The surface that the binder covered was a patch of strands and neighbouring loops, part greasy and part charged, on a DUF427 domain-containing protein from Devosia.

Here is that target: MQPHSKTSDFTIAPVEGRVHIVVDDAQIIDSRRALRLERPGAPARIYVPMEDIRSDLLLATDERRQTELGEVHLYTVRTATATVENAAEYVSEPAPGVETLRDHVHFLDDKARCEISPV

And here is the starting design, a 91-residue minibinder: GRLPDMTEAEVREYERAVYRELRRRVPRRVARAAMVRVRRAVPTVREVAAERGEPFRLSFEIKELSSGWLMLIPKNARFGGVVTVPGPNAR

Predicted complex (target, then binder):
């Protein structure tokens, strides 16, 4: 077994700028502290600190998954007009090599619109 | 069996317990601001429980995030939104 895991291919860096995330018609986040996760062969992912999210819209589920990034909890987003099941992944126990993702949330691309604007 | 819905007296007890636990960790102004959000979430929890055919129940836990913020998590999390507040160690 190699001493390095596949997480050694991940690059995590701050997103320069302001990240807006919209689910349905509700803006659920406006963050200047988002992180971008990149790895070869995969689209970049945006992770935002849990405390930057309009938390009243996030409903924790019972679903936990073990992933390459560690343990994630799935969250449902409930807006005034819609319930979007399992729309977000909360990184509760990050794997070695991606510890900075702890307590960050990624919104799934097919369920949320993410926009980055310069500061 | 299905548990009964919480009564109004039980909801008030829940709210007092949440406030008490917050005050052990944060100043009064922070706890009071959080309680506005906690109370406003109650109708949403009731509505979601009804939509899913599940009993209306409230319980909670508090988790400290790596940032030092506190996350108040309804224990029956399918029904309530989380509330985050700056904790004593917030950065």
């Amino acid at each position: 077994m190699q001493p390095h895991s596949k997480t050694s291919d991940f690059t995590i860096a701050p997103v320069e700028g302001r990240v807006h995330i919209v689910v349905d018609d509700a803006q659920i986040i406006d963050s200047r502290r988002a992180l971008r996760l990149e790895r070869p062969g995969a689209p970049a992912r945006i992770y935002v600190p849990m405390e930057d999210i309009r938390s009243d819209l996030l409903l924790a589920t019972d679903e936990r998954r073990q992933t390459e990034l560690g343990e994630v909890h799935l969250y449902t987003v409930r807006t005034a007009t819609a319930t979007v099941e399992n729309a977000a992944e909360y990184v509760s126990e990050p794997a070695p090599g991606v510890e900075t993702l702890r307590d960050h949330v990624h919104f799934l691309d097919d369920k949320a619109r993410c926009e980055i604007s310069p500061v | 069996g299905r548990l009964p819905d919480m009564t109004e007296a039980e909801v008030r007890e829940y709210e007092r317990a949440v406030y008490r636990e917050l005050r052990r960790r944060v100043p009064r102004r922070v706890a009071r601001a959080a309680m506005v959000r906690v109370r406003r979430a109650v109708p949403t929890v009731r509505e979601v429980a009804a939509e899913r055919g599940e009993p209306f129940r409230l319980s909670f836990e508090i988790k400290e995030l790596s940032s030092g913020w506190l996350m108040l998590i309804p224990k029956n999390a399918r029904f309530g939104g989380v509330v985050t507040v700056p904790g004593p160690n917030a950065r």

Every structure and outcome came from computer prediction, with nothing measured. As we go, substituted residues belong to the binder, and the residues they touch belong to the target.

## Candidate 1

We began with arginine 78 to histidine and valine 83 to isoleucine. The arginine formed a salt bridge with Asp62, and the valine grazed Ser55. When introduced, the pair left predicted binding about the same, so the start remained the running best. Histidine rested against Thr61, and isoleucine brushed Ser55 and Asp56. The salt bridge looked dispensable.

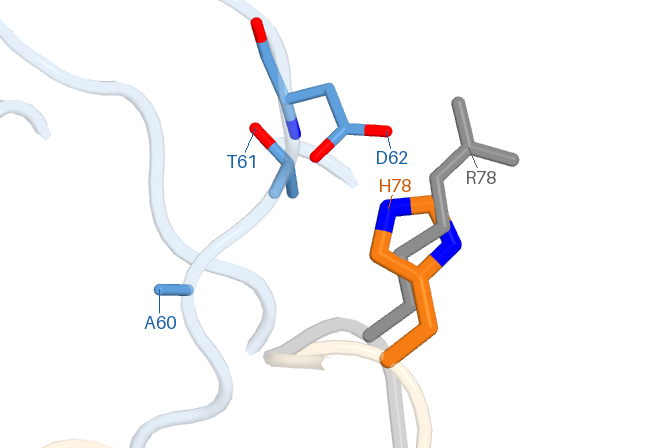
Arginine 78 to histidine near Ala60, Thr61 and Asp62, with the old side chain gray, the new orange and target residues blue. Dashes in these pictures mark polar contacts in a single prediction; the discussion ignores those that don't recur across predictions.

## Candidate 2

Next came methionine 71 to phenylalanine and valine 82 to asparagine. The methionine lay against Met50 and Tyr90; the valine touched Ser55 and Tyr75 and made backbone hydrogen bonds with Ser55 and Leu58. Swap these in, and the modelled binder ended up far weaker. Contacts with Tyr90, Tyr75 and Leu58 vanished, so either substitution could have been responsible.

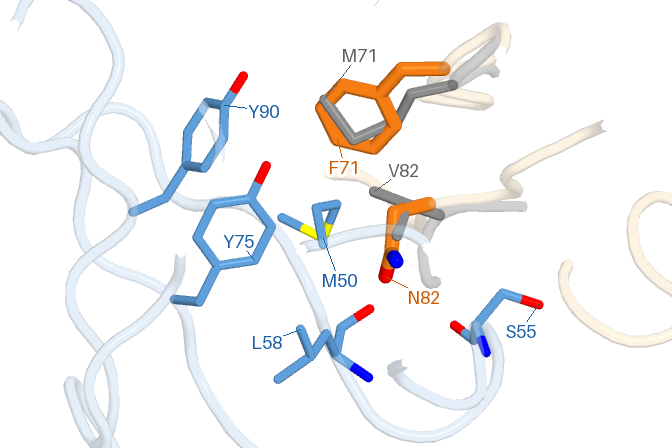
Valine 82 to asparagine and methionine 71 to phenylalanine, with Met50, Leu58, Tyr75 and Tyr90.

## Candidate 3

This candidate combined lysine 63 to arginine, alanine 77 to glutamate and glycine 81 to valine. The lysine bonded to Tyr90 and Asp103, the alanine touched Ala60, and the glycine skimmed Ser55 through Leu59. It was a better predicted binder and became the running best. None of the new side chains made firm contact, but the binder's Val48 reached Leu59, its Pro74 reached Ala60, and its Arg78 gained a backbone bond with Asp62. Perhaps the binder had settled differently.

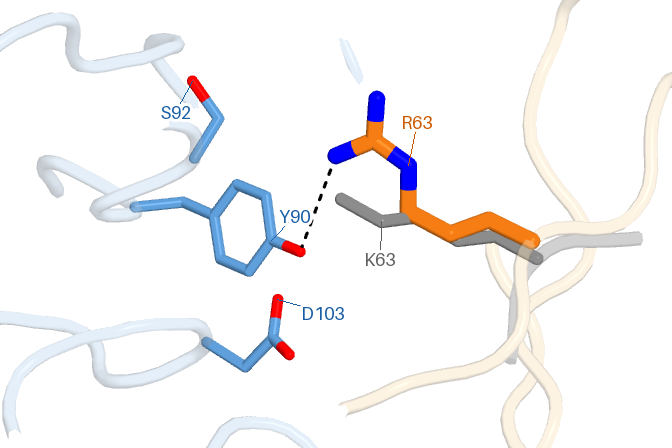
Lysine 63 to arginine, with Tyr90, Ser92 and Asp103.

## Candidate 4

Valine 42 to isoleucine altered a helix position without steady target contact. Here, computed binding stayed about where it was, and the valine was kept. Isoleucine made no steady contact either, which probably explains the indifference.

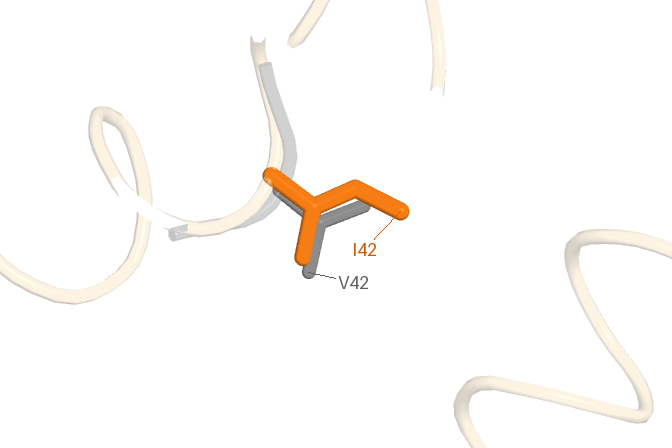
Valine 42 to isoleucine, with no target residue close enough to draw.

## Candidate 5

Then came valine 45 to tryptophan, serine 66 to histidine and valine 82 to threonine. Val45 grazed Leu59, Ser66 hydrogen-bonded to Asp103 through both backbone and side chain, and Val82 nestled against Leu58, Leu59 and Tyr75. Against the running best, this variant lost on predicted affinity. Tryptophan found no steady partner, histidine kept only the backbone bond, and threonine traded both leucines for a hydrogen bond to the Ala60 backbone, plausibly a poor exchange.

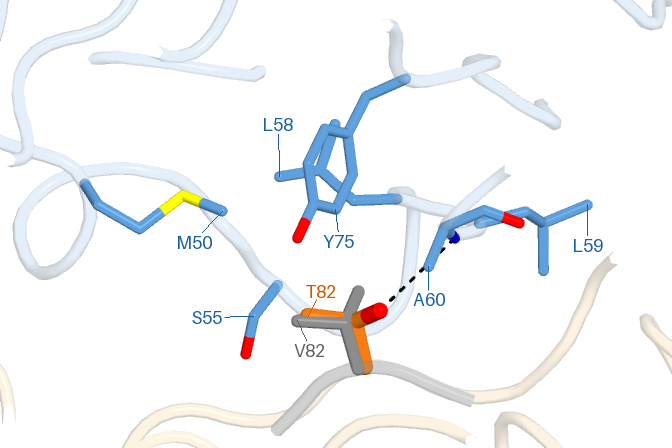
Valine 82 to threonine, with Leu58, Leu59, Ala60 and Tyr75.

## Candidate 6

Leucine 65 to asparagine came with tryptophan 69 to isoleucine. The leucine sat against Met50 and Asp103, the tryptophan against Glu51. Introduced together, they severely impaired predicted binding. Isoleucine still touched Glu51, but asparagine let go of Met50, suggesting that lost hydrophobic packing contributed.

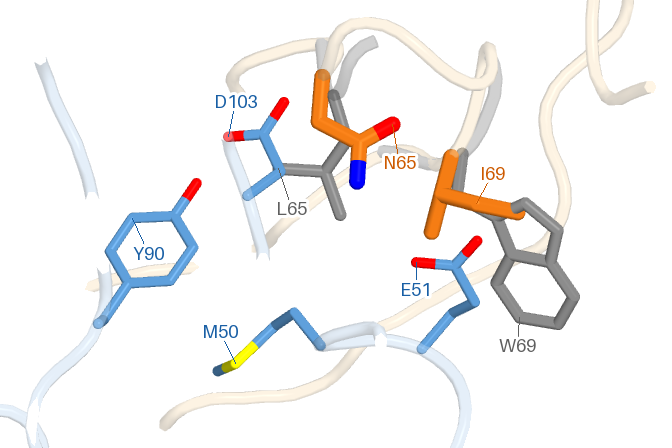
Leucine 65 to asparagine and tryptophan 69 to isoleucine, with Met50, Glu51 and Asp103.

## Candidate 7

Here we had glutamate 47 to tyrosine, glutamate 77 to tyrosine and phenylalanine 79 to lysine. Glu47 formed a salt bridge with the target's Arg78, Glu77 brushed Asp62, and Phe79 brushed Ala60 and Thr61. With these swapped in, the binder was predicted to be far weaker. It could not be placed reliably on the target, so no contacts explained the loss.

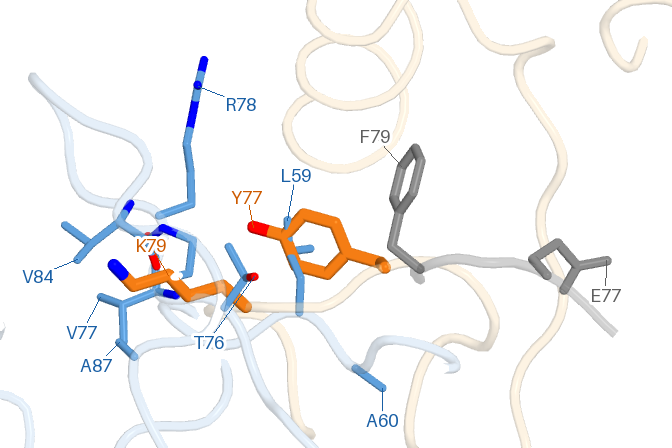
Phenylalanine 79 to lysine and glutamate 77 to tyrosine, overlaid on the earlier pose, with the target's Leu59, Ala60 and Arg78.

## Candidate 8

Phenylalanine 79 to lysine returned, alongside valine 45 to isoleucine and leucine 65 to tyrosine. The phenylalanine and valine touched the target only lightly, while the leucine leaned on Met50 and Asp103. This variant was a much worse predicted binder than the running best. No trustworthy complex emerged, and the three effects could not be separated.

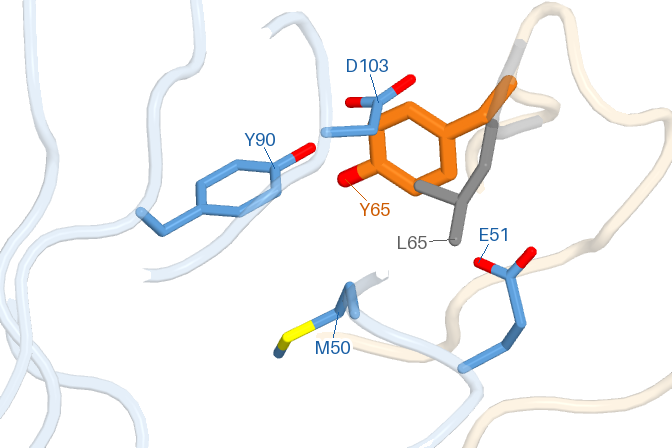
Leucine 65 to tyrosine, overlaid on the earlier pose, with Met50, Glu51, Tyr90 and Asp103.

## Candidate 9

Now take leucine 65 to tyrosine alone, at that same contact with Met50 and Asp103. Computed binding got far worse, again without a dependable pose. This substitution was therefore damaging by itself, possibly because a large, rigid ring could not fit where leucine did.

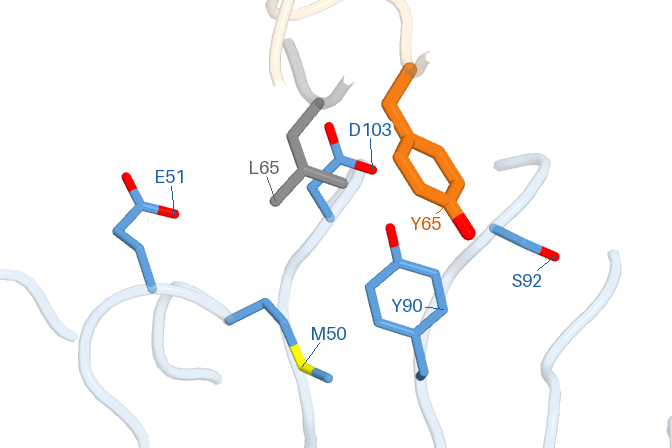
Leucine 65 to tyrosine, with Met50, Tyr90 and Asp103.

## Candidate 10

Next were glutamate 47 to glutamine, valine 82 to threonine and threonine 84 to serine. The old residues touched, respectively, the target's Arg78, its Leu58, Leu59 and Tyr75 cluster, and its Glu51. Against the running best, the variant lost heavily on modelled affinity. The salt bridge became a hydrogen bond, the new threonine bonded to Ala60 but lost Leu59, and serine slipped off Glu51. Small losses may have added up.

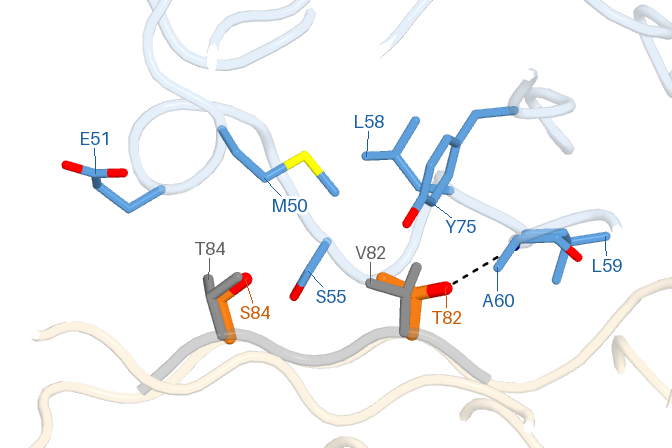
Valine 82 to threonine and threonine 84 to serine, with the target's Glu51, Leu58, Leu59 and Tyr75.

## Candidate 11

This one joined leucine 65 to proline, methionine 71 to lysine and arginine 78 to leucine. The first two old residues flanked Met50, and the arginine held Asp62. Once introduced, the substitutions greatly impaired predicted binding, leaving no credible pose. Proline may have disrupted its strand, and lysine may have brought charge onto a greasy patch.

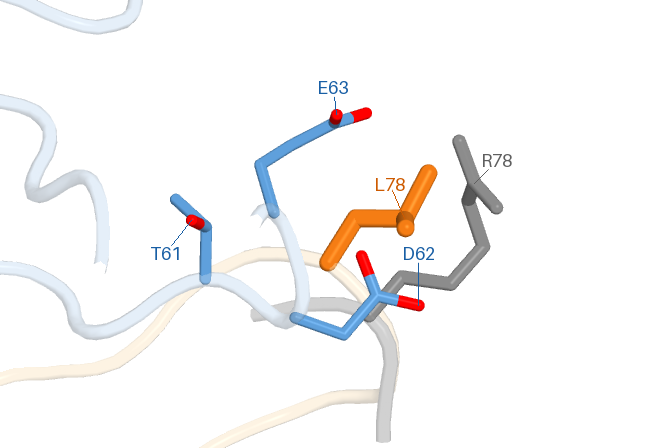
Arginine 78 to leucine, overlaid on the earlier pose, with Thr61, Asp62 and Glu63.

## Candidate 12

Then came arginine 37 to serine, tryptophan 69 to arginine and glycine 80 to tryptophan. Arg37 skimmed Ser55, Trp69 lay on Glu51, and Gly80 paired backbones with Ala60. Swap these in, and the modelled binder ended up much weaker. The Glu51 and Ala60 contacts survived, but the binder's Leu65 left Met50 and the salt bridge to Asp62 broke, hinting at a wider shift.

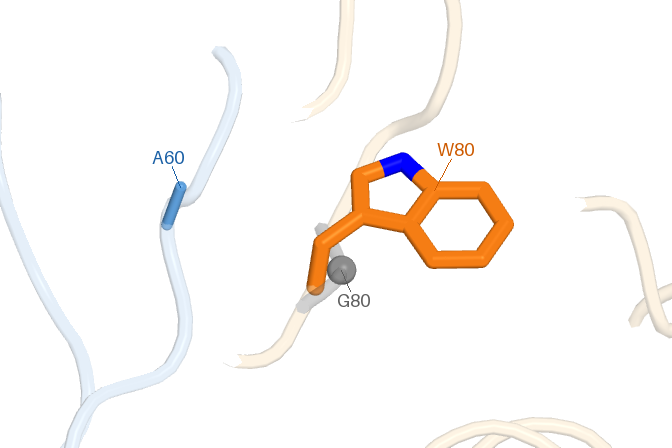
Glycine 80 to tryptophan, with Ala60.

## Candidate 13

Leucine 65 to histidine, serine 67 to threonine and valine 82 to tyrosine came together. The leucine touched Met50 and Asp103, the serine hydrogen-bonded to Glu51, and the valine met Leu58, Leu59 and Tyr75. The variant was a far worse predicted binder. Its placement was too uncertain to read contacts, though it had replaced two hydrophobic side chains with more polar rings.

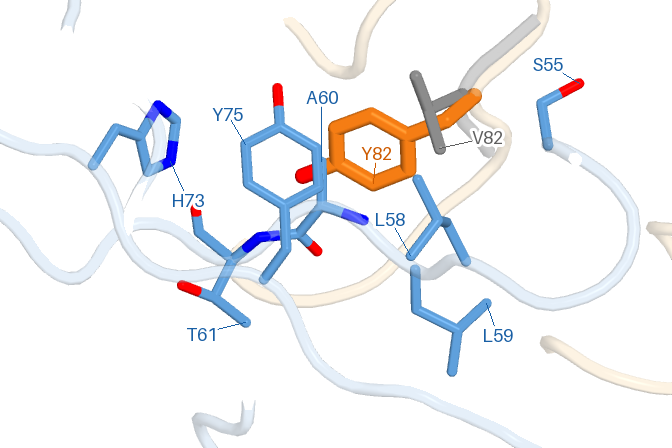
Valine 82 to tyrosine, overlaid on the earlier pose, with Leu58, Leu59 and Tyr75.

## Candidate 14

Now, valine 82 to tyrosine alone changed the residue facing Leu58, Leu59 and Tyr75. Predicted binding got worse. Tyrosine reached Met50 and Ser55 but lost Leu59, and the binder's Arg78 came away from Asp62. The larger ring may have pushed the neighbouring stretch out of position.

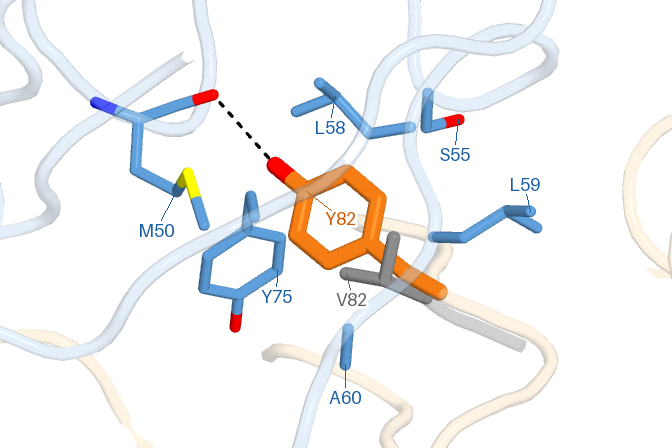
Valine 82 to tyrosine, with Met50, Ser55, Leu58, Leu59 and Tyr75.

## Candidate 15

Glutamate 47 to glutamine and leucine 65 to asparagine altered the partners of the target's Arg78 and Met50. Against the running best, the pair lost on computed affinity. Glutamine hydrogen-bonded to that arginine, while asparagine bonded to Glu51 and abandoned Met50. Hydrogen bonds apparently could not replace a charge pair and a hydrophobic contact.

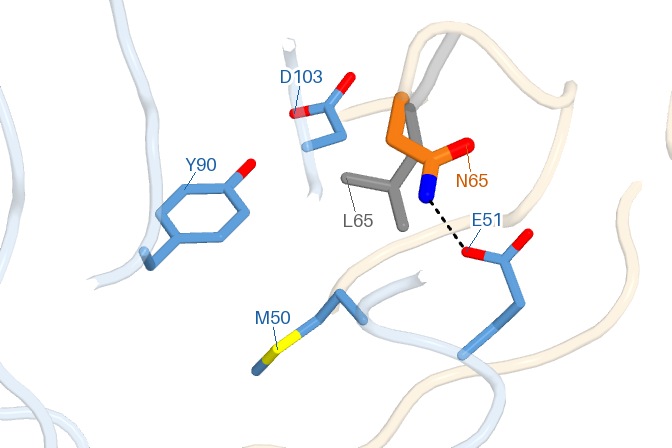
Leucine 65 to asparagine, with Met50, Glu51 and Asp103.

## Candidate 16

Arginine 78 to glycine changed the residue that held Asp62 by packing, a salt bridge and a backbone bond. Introduced alone, it improved predicted binding, giving a new running best. Glycine only brushed Ala60 through Asp62, but the binder's Val81 met Leu59, its Val82 regained the Leu58 backbone bond, and its Thr84 reached Met50. Although some helix contacts disappeared, a more flexible loop may have let the strands settle closer.

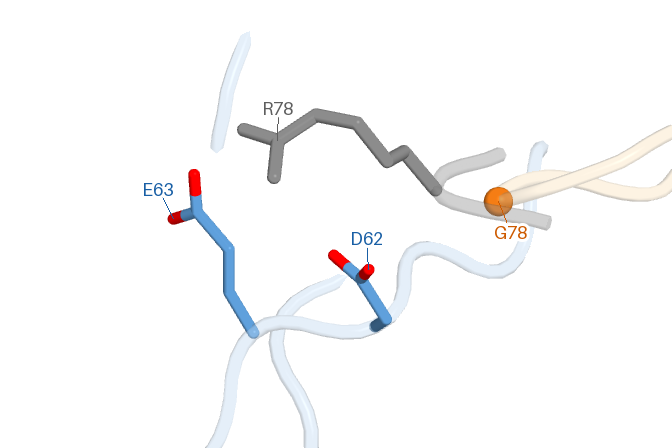
Arginine 78 to glycine, with Asp62 and Glu63.

## Candidate 17

Arginine 63 to histidine came with threonine 84 to valine. The arginine had no steady partner, and the threonine touched Met50 and Glu51. With both swapped in, the modelled binder ended up stronger and became the running best. Histidine made no steady contact, valine kept only Glu51, and the binder's Arg37 gained a salt bridge with Asp56. That bridge may have helped, but neither substitution could be credited alone.

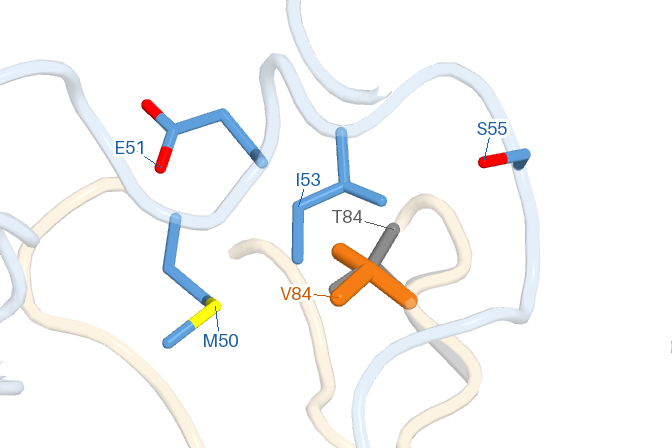
Threonine 84 to valine, with Met50, Glu51, Ile53 and Ser55.

## What the target wanted

That last candidate was the overall best, predicted to bind far better than the start, with a confidently modelled interface. It carried His63, Glu77, Gly78, Val81 and Val84.

Here is its sequence: GRLPDMTEAEVREYERAVYRELRRRVPRRVARAAMVRVRRAVPTVREVAAERGEPFRLSFEIHELSSGWLMLIPKNEGFGVVVVVPGPNAR

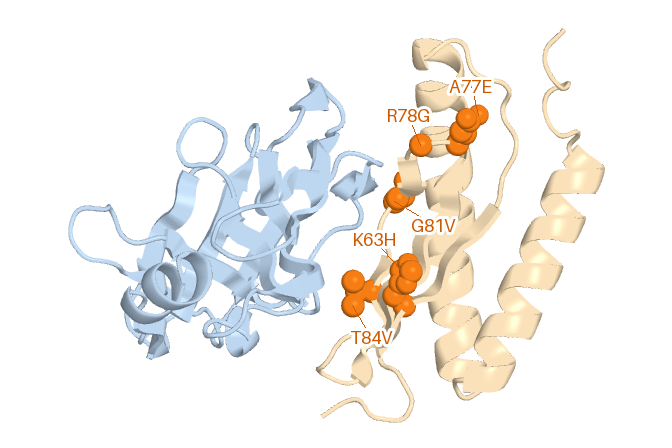
The final complex, with the target pale blue, the binder pale orange and side chains differing from the start as orange spheres.

The predictions favored moderately sized hydrophobic side chains on the binder: Leu65 and Met71 against the target's Met50, and Val82 against its Leu58 and Tyr75. They also favored glycine at binder position 78. In the final model, the binder's Gly78, Gly80 and Val82 paired backbones with the target's Asp62, Ala60 and Leu58.

Around that core, the binder's Glu47 and Glu51 met the target's Arg78, and its Arg37 met Asp56. Its Ser66 bonded to Asp103, while Ser67 and Trp69 engaged the target's Glu51. None of these was tested alone.

The clearest thing to avoid was tyrosine at binder position 65 or 82. Polar replacements there, and loss of the charge at position 47, also accompanied weaker predicted binding, though always alongside other substitutions.